Side-chain changes in a nanobody against a carrier domain-containing protein

The target, a carrier domain-containing protein from Pseudomonadaceae, possibly one domain of a longer chain: MNPQMIRDEVLKALKGIAPELEIEQLRSDRSLREEVDLDSMDWLRVIEALNRSLGIAIPESDYQHVDTLDKLIAYLGQKAKSGEAEPSIRKG

The starting nanobody: QVQLVESGGGSVQAGGSLRLSCAASGYTSSISTVAWFRQAPGKGDERVAVILPRYDFTNYADSVKGRFTISQDNAKNTVYLQMNSLKPEDTALYYCASLDPDSYSTDYDNWGQGTQVTVSS

A model of the two together, with the target as the first chain:
């Protein structure tokens, strides 16, 4: 229920994985991986970073449903309302 | 360098309650995310709760939703896990982890050593 928080966390993850990103030029309704020039490993790093910061998992079967910034924020917002914390189980 | 120290573990009968603490030291102000994990014998680690201290945002594993509550006291740099209606299945080593501000690491940046919780039937 806090879309601005989710947007902020998504943008932080994108900026951290792609430091050259100019957030002001990011088009929210375009292909996110093309807008940010993410390869497959970078995409996974973004998903894992969001899993750690928000406690929300995005299974690979849903990647096609989160392929723009707008869709990703909406997806995470819906999952946050359901209150699920799916693990990326790790012990460092 | 942030250090995390858990406390509050112990033994309790099923149906009982415990409150765990995760005290952070060695860093000035805010940690972006704190998570509680548990590791039961013969099982992998499970993240049971997450809090983002700057926001009114918490998230729970289905296995504990409605029974566990994560909260914080910013003045003490401490995050709590209130565990109610405890079951023998909740027996585990409980430990906390945190992300540093603006961290984009593929793992949590800081980990505690854990506190044991044992729930007898």
């Amino acid at each position: 229920m806090n879309p601005q928080m989710i947007r902020d966390e998504v943008l932080k993850a994108l900026k951290g994985i792609a430091p050259e990103l100019e957030i002001e030029q990011l088009r929210s309704d375009r292909s996110l991986r093309e807008e940010v020039d993410l390869d497959s490993m970078d995409w996974l790093r973004v998903i894992e970073a969001l899993n750690r910061s928000l406690g929300i998992a995005i299974p690979e079967s849903d990647y096609q449903h989160v392929d723009t910034l707008d869709k990703l924020i909406a997806y995470l917002g819906q999952k946050a309302k359901s209150g699920e914390a799916e693990p990326s189980i790790r012990k460092g | 360098q942030v250090q995390l120290v858990e406390s509050g573990g112990g033994s309790v009968q099923a149906g009982g309650s415990l409150r765990l603490s995760c005290a952070a030291s060695g860093y000035t102000s805010s940690i972006s995310t704190v998570a509680w994990f548990r590791q039961a014998p013969g099982k992998g680690d499970e993240r049971v709760a997450v809090i983002l201290p700057r926001y009114d945002f918490t998230n729970y594993a289905d296995s504990v939703k409605g029974r566990f509550t994560i909260s914080q006291d910013n003045a003490k740099n401490t995050v709590y896990l209130q565990m109610n209606s405890l079951k023998p299945e909740d027996t585990a080593l409980y430990y906390c982890a945190s992300l540093d501000p603006d961290s984009y690491s593929t793992d949590y940046d800081n980990w505690g050593q854990g506190t044991q919780v044992t729930v007898s039937s």

The site took in one helical stretch of the target around M5, E9 and K12, another ending at R52, S53 and L54, the loop residue G55, and the tail from A80 to A85. The nanobody met it with all three CDR loops and some framework residues. Numbering runs sequentially along each chain, without an antibody scheme, and every change was made in the binder. All structures and binding effects here were predicted by a model, and none was observed experimentally.

1. The first variant combined F57M in CDR2 with S105T in CDR3. F57 had rested against target M5, L54 and A80, while S105 only grazed target R52. The variant was predicted to bind far worse than the start and had no reliable pose. Losing a flat ring from a hydrophobic patch may have been costly, but the changes were not separated.

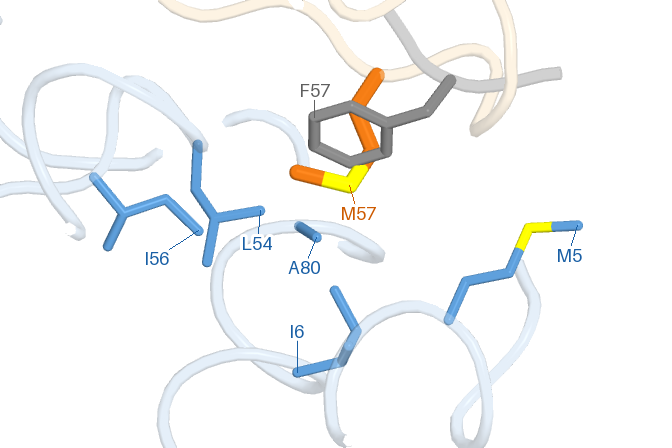
F57M near target M5, L54 and A80, with the old side chain gray, the new one orange and target residues blue. In every panel, a dashed line is a polar contact in that particular model; some don't hold up in repeat predictions, and the text doesn't count them.

2. T33Q in CDR1 came with D107Y in CDR3. T33 had lain against target S53 and hydrogen-bonded to its backbone, and D107 had brushed target R52 and G92. Predicted affinity was far lower, with no dependable placement of the binder. Both new side chains were larger, so either could have crowded the interface.

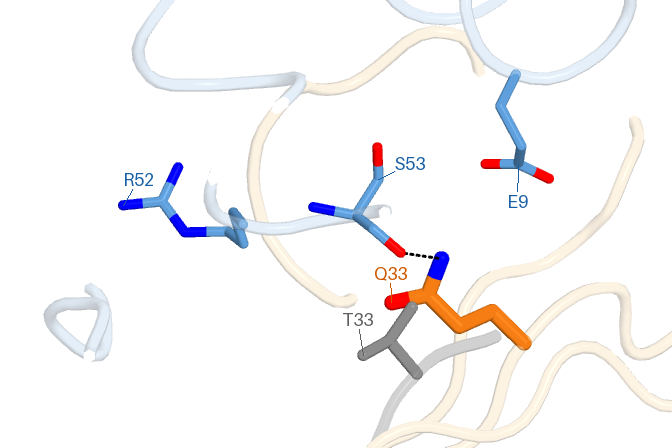
T33Q with target E9, R52 and S53.

3. T33W alone replaced the small threonine at target S53 with a bulky indole. It ranked far lower, and the complex could not be modelled with confidence. There was probably too little room for tryptophan so close to the target backbone.

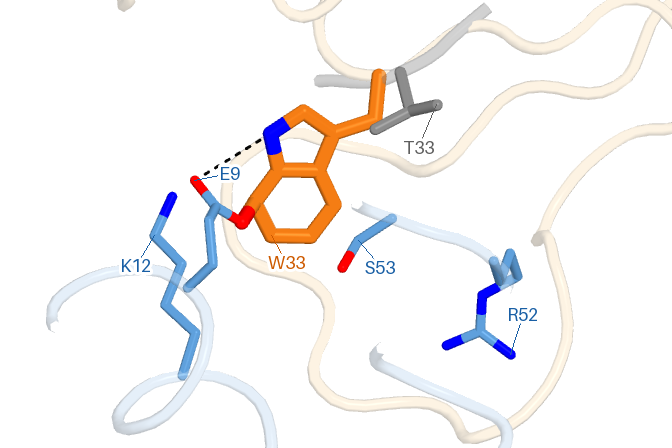
T33W with target E9, K12, R52 and S53.

4. S32D put an acid in CDR1, where serine had just reached target K12. The change was expected to hurt badly, and no trustworthy pose emerged. An acid beside a lysine can look attractive, and the known contacts did not explain this result.

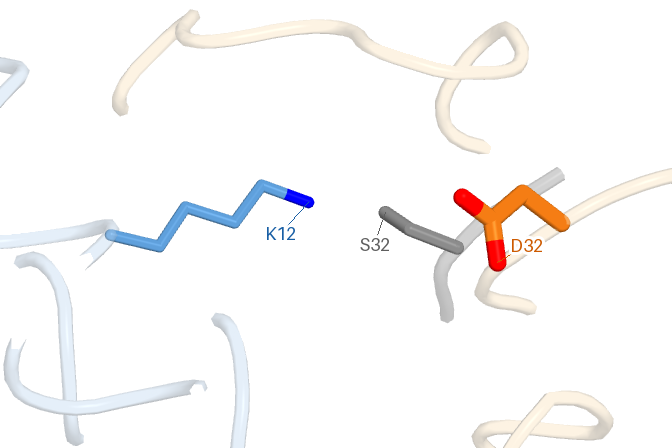
S32D beside target K12.

5. F57Y added a hydroxyl to the ring lying on target M5, L54 and A80. The modelled interface improved, and this variant became the running best. Y57 kept all three contacts and hydrogen-bonded to the backbone of target L54, although binder L52 lost touch with target L54 and binder Y104 with target A13. Tyrosine probably suited a hydrophobic patch with an exposed backbone group at its edge.

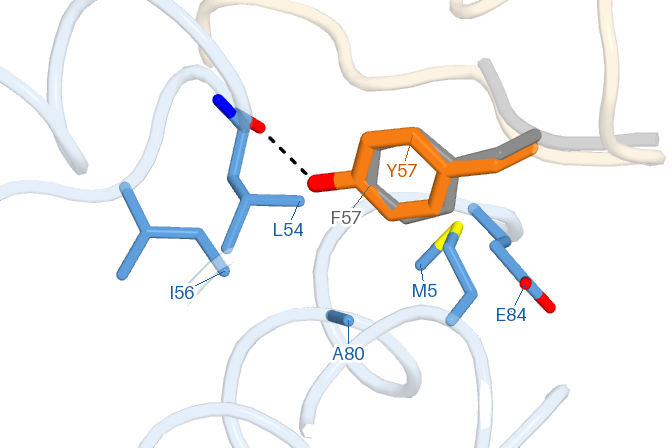
F57Y among target M5, L54, I56, A80 and E84.

6. Y55V and D56E in CDR2 were joined by S105T. Y55 had covered target M5 and hydrogen-bonded to target D8, D56 had skimmed target E84, and S105 had bonded through its backbone to target R52. The variant ranked far below the running best and lacked a credible pose. Valine could offer neither the ring nor the hydroxyl of Y55, though the other changes may also have contributed.

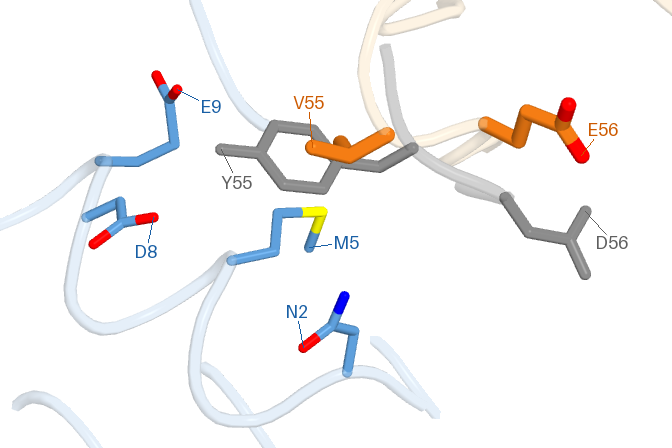
Y55V and D56E, laid onto the earlier design's pose, with target N2, M5, D8 and E9.

7. L99P changed a CDR3 leucine that had leaned on target R52 and S53. It was predicted to bind worse. Proline made no lasting target contact, binder T33 let go of target S53, and binder S105 lost its bond to target R52. New contacts from binder N59 to target G55, and from binder T106 to target A49 and R52, did not compensate. Proline likely both removed packing and reshaped the loop.

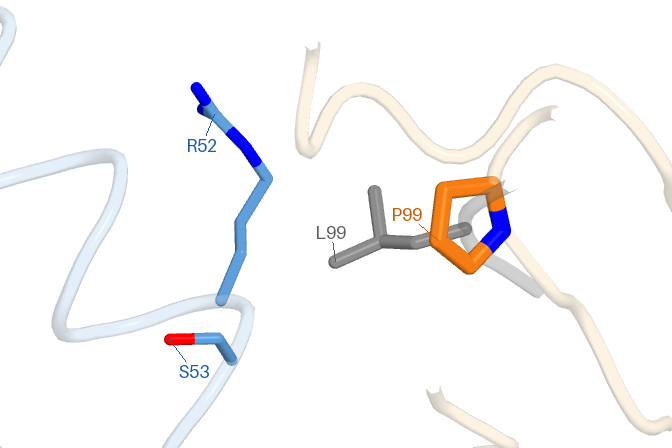
L99P next to target R52 and S53.

8. T33V exchanged a hydroxyl for a methyl in the residue bonded to the backbone of target S53. Predicted affinity was lower. Valine still sat against that serine but formed no hydrogen bond. Since the two side chains are similar in shape, the hydroxyl appeared to matter in this design.

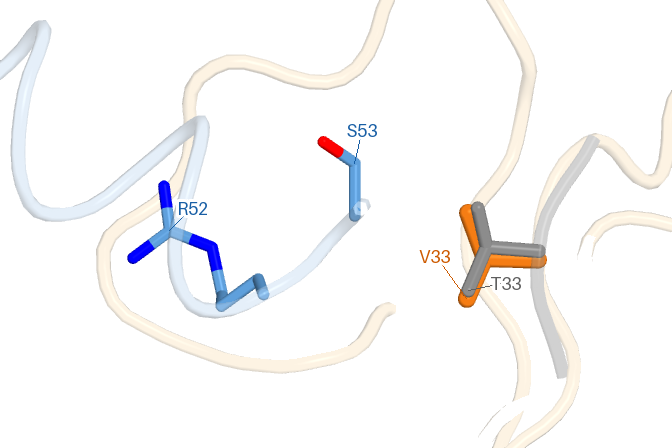
T33V next to target R52 and S53.

9. V50L in CDR2 was paired with T106V in CDR3. V50 had touched target G55, and T106 had bonded through its backbone to target R52. The ranking was essentially unchanged, and neither change was kept. L50 also reached target L54, binder N59 settled against target G55, and V106 retained the backbone bond, which needs no particular side chain. Extra contact did not guarantee a predicted gain.

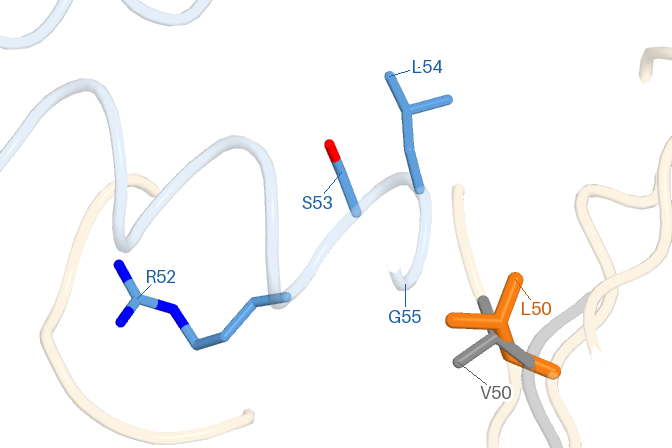
V50L with target R52, S53, L54 and G55.

10. Y104N and Y108N replaced two CDR3 tyrosines. Y104 had lain across target K12 and G16, while Y108 had pressed on target R52 and bonded to its backbone. The modelled interface deteriorated sharply, leaving no convincing pose. Asparagine probably could not stand in for broad rings against long lysine and arginine side chains, but each position's share was unknown.

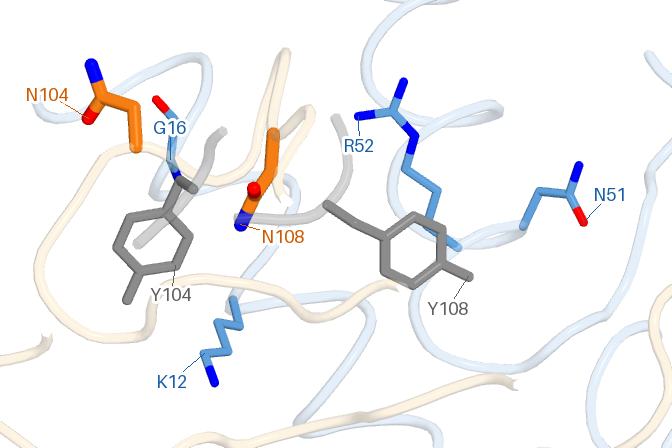
Y104N and Y108N with target K12, G16, N51 and R52.

11. L52M altered a CDR2 leucine in contact with target M5 and E9. Predicted binding stayed about the same, and the running best stood. M52 touched only E9 of that pair, and binder Y55 lost its bond to target D8. The position seemed to accept either hydrophobic side chain.

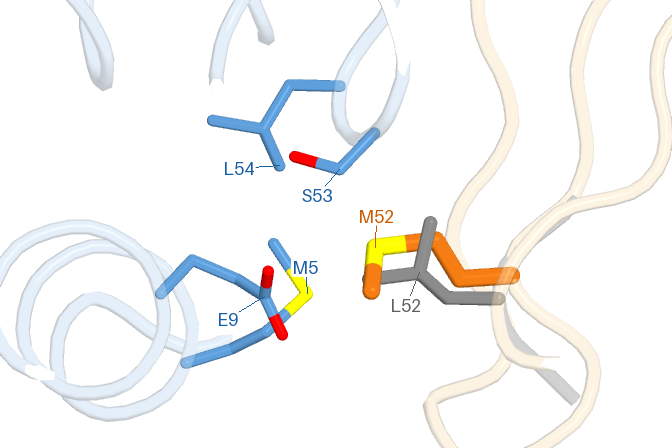
L52M with target M5, E9, S53 and L54.

12. S32D, T33L and V50Y were made together. In the running best, S32 hydrogen-bonded to target K12, T33 held target S53, and V50 met target G55. This variant was predicted to bind much worse and could not be placed reliably. S32D had already fared poorly alone, and the two bulkier residues may have added crowding.

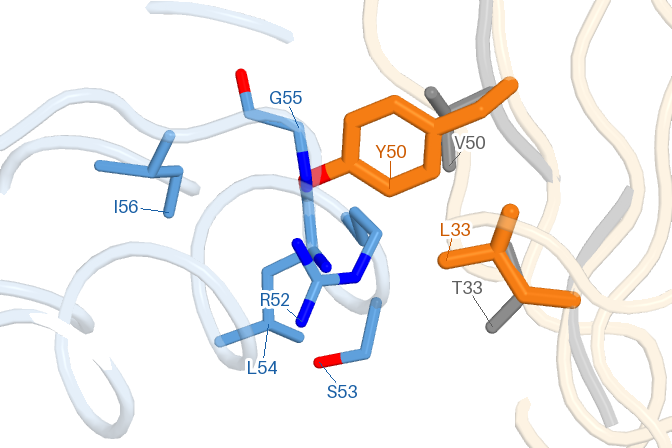
V50Y and T33L, laid onto the earlier design's pose, with target R52, S53, L54, G55 and I56.

13. N59D turned a CDR2 amide into an acid, at a position lightly touching target L54, G55, I56, K79, A80 and G83. It ranked far lower, with its pose uncertain. A carboxylate cannot donate hydrogen bonds and may have been poorly accommodated among backbone carbonyls. Light contact evidently did not make a position free to change.

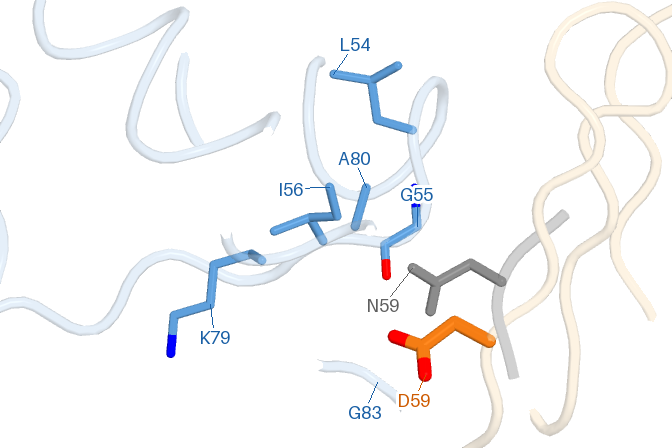
N59D among target L54, G55, I56, K79, A80 and G83.

14. Y57D replaced the tyrosine that covered target M5, L54 and A80 and bonded to the L54 backbone. Predicted affinity fell steeply, and no well-defined complex formed in the model. A short, charged side chain probably could not cover this hydrophobic patch, in keeping with phenylalanine and tyrosine both fitting it.

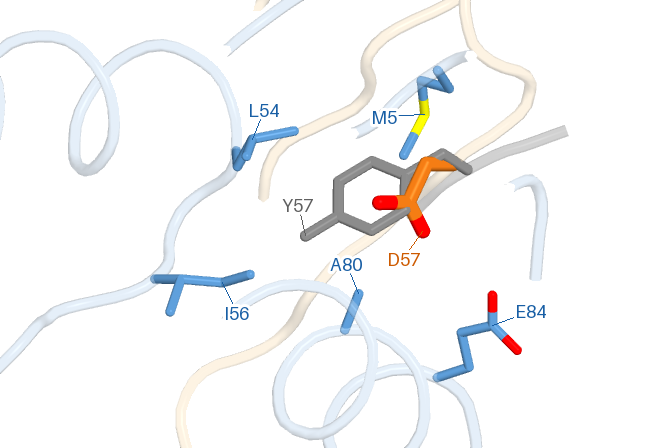
Y57D, laid onto the earlier design's pose, with target M5, L54, I56, A80 and E84.

15. T33L accompanied Y104H. T33 had bonded to target S53, and Y104 had spanned target K12 and G16. The pair was expected to hurt greatly and gave no secure pose. Leucine lacked the hydroxyl and histidine offered a smaller, more polar ring, so either could have been responsible.

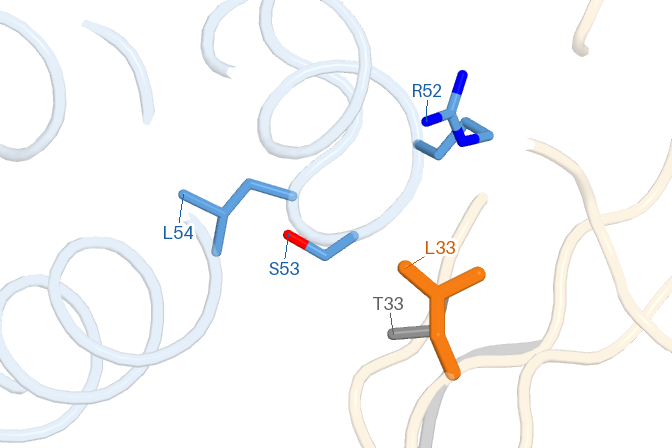
T33L, laid onto the earlier design's pose, with target R52, S53 and L54.

16. L52M returned, this time with S105D. L52 had touched target M5 and E9, and the S105 backbone had bonded to target R52. The variant was predicted to bind better and became the running best. M52 behaved as before, again with loss of the bond from binder Y55 to target D8, while framework R47 gained a bond to the backbone of target G55. D105 only grazed target R45 and R52. Because L52M alone had been neutral, the aspartate was the likely source of the gain, perhaps through attraction to those arginines.

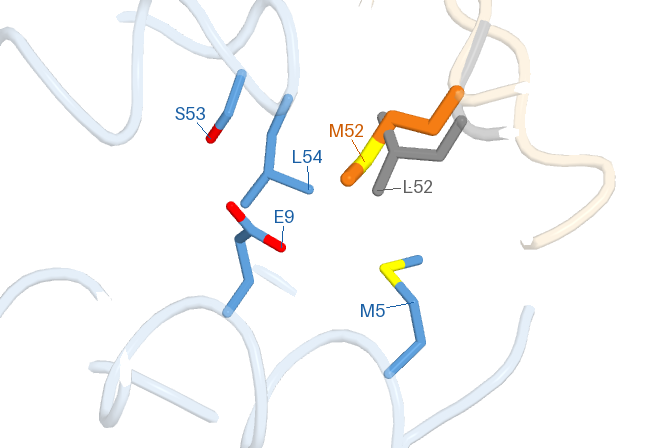
L52M with target M5, E9, S53 and L54.

17. Y55L, Y104R and Y108D replaced three tyrosines, which had contacted target M5, G16 and R52 respectively. The modelled interface deteriorated severely, and the binder's position was unresolved. Loss of aromatic packing was a plausible cause, as was bringing an arginine near target K12, but no change was isolated.

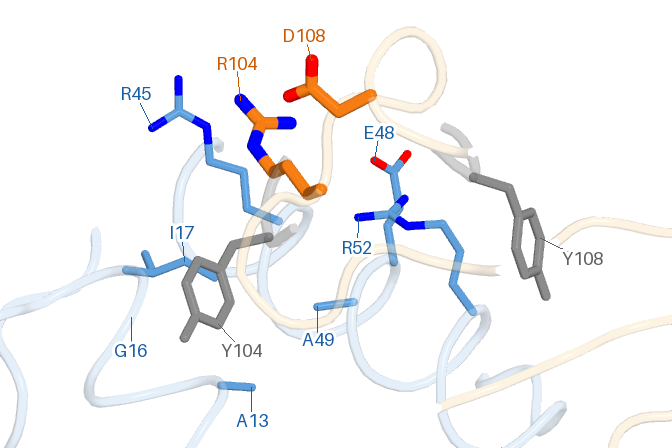
Y104R and Y108D, laid onto the earlier design's pose, with target A13, G16, R45, E48 and R52.

18. S32H, V50L and T58R came next. S32 now had no steady partner, V50 touched target G55, and T58 in CDR2 skirted target G83 and E84. The variant ranked higher and became the running best. H32 hydrogen-bonded to target E9 and K12, L50 extended to target L54, and R58 remained peripheral. Binder M52, N59 and K65 gained contacts with target M5, G55 and A85 respectively, while binder T33 lost its hold on target S53. Histidine can both donate and accept hydrogen bonds, which may have suited an acid and a base side by side, but the credit could not be assigned to one change.

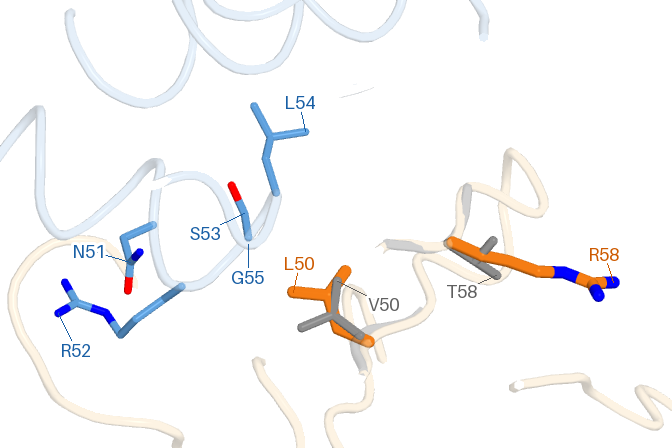
V50L and T58R with target N51, R52, S53, L54 and G55.

19. D105S was combined with T106V. In the running best, D105 lay against target R45 and formed a salt bridge with it, and the T106 backbone bonded to target R52. Predicted affinity was lower. S105 merely brushed target R52, and V106 had only glancing contact with both arginines. T106V had been tolerated in variant 9, so the missing salt bridge was the likelier cause.

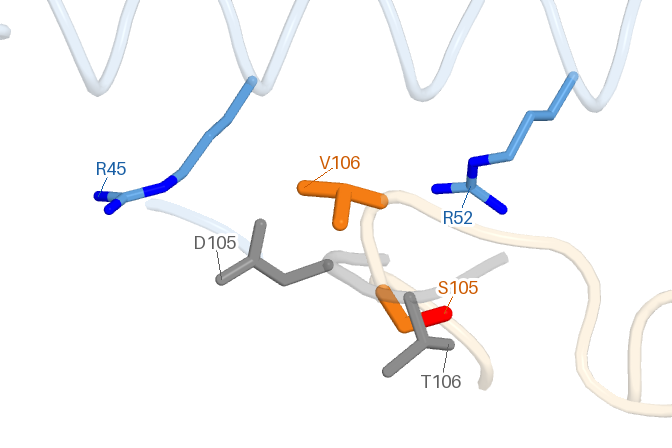
T106V and D105S with target R45 and R52.

The best design overall was variant 18, carrying S32H, V50L, L52M, F57Y, T58R and S105D. It was predicted to bind far better than the start, with moderate confidence in its modelled interface.

Its sequence: QVQLVESGGGSVQAGGSLRLSCAASGYTSSIHTVAWFRQAPGKGDERVALIMPRYDYRNYADSVKGRFTISQDNAKNTVYLQMNSLKPEDTALYYCASLDPDSYDTDYDNWGQGTQVTVSS

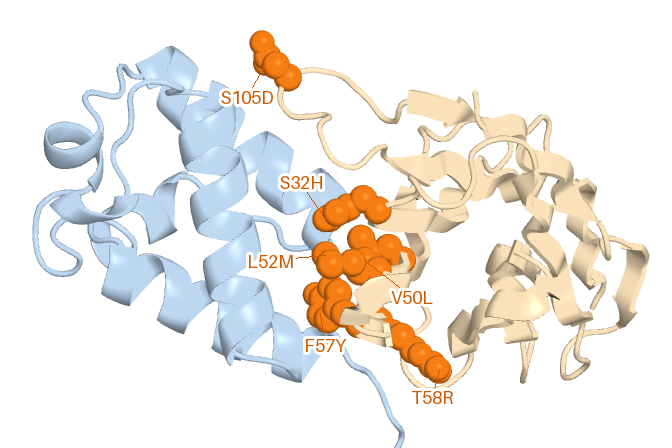
The whole final complex, with the target pale blue, the binder pale orange and side chains that differ from the start as orange spheres.

The predictions favored an aromatic ring at binder position 57, preferably tyrosine, to cover target M5, L54 and A80 and bond to the backbone. They favored an acid at binder 105 near target R45, and leucine at binder 99 against target R52 and S53. Binder Y55, Y104 and Y108 covered target M5, K12 and R52, and every variant replacing them ranked far lower, though always with several changes at once. Histidine at binder 32, facing target E9 and K12, belonged to the best combination. Binder 50 and 52 each accepted two medium-sized hydrophobic residues, while unchanged framework R47, Y60 and K65 held target N51 and the tail.

The predictions argued against aspartate at binder 32, 57 or 59, proline at 99, and replacing the threonine at 33, especially with something bulky. Overall they favored keeping the aromatic packing and adding polar groups where the target offered a suitable partner.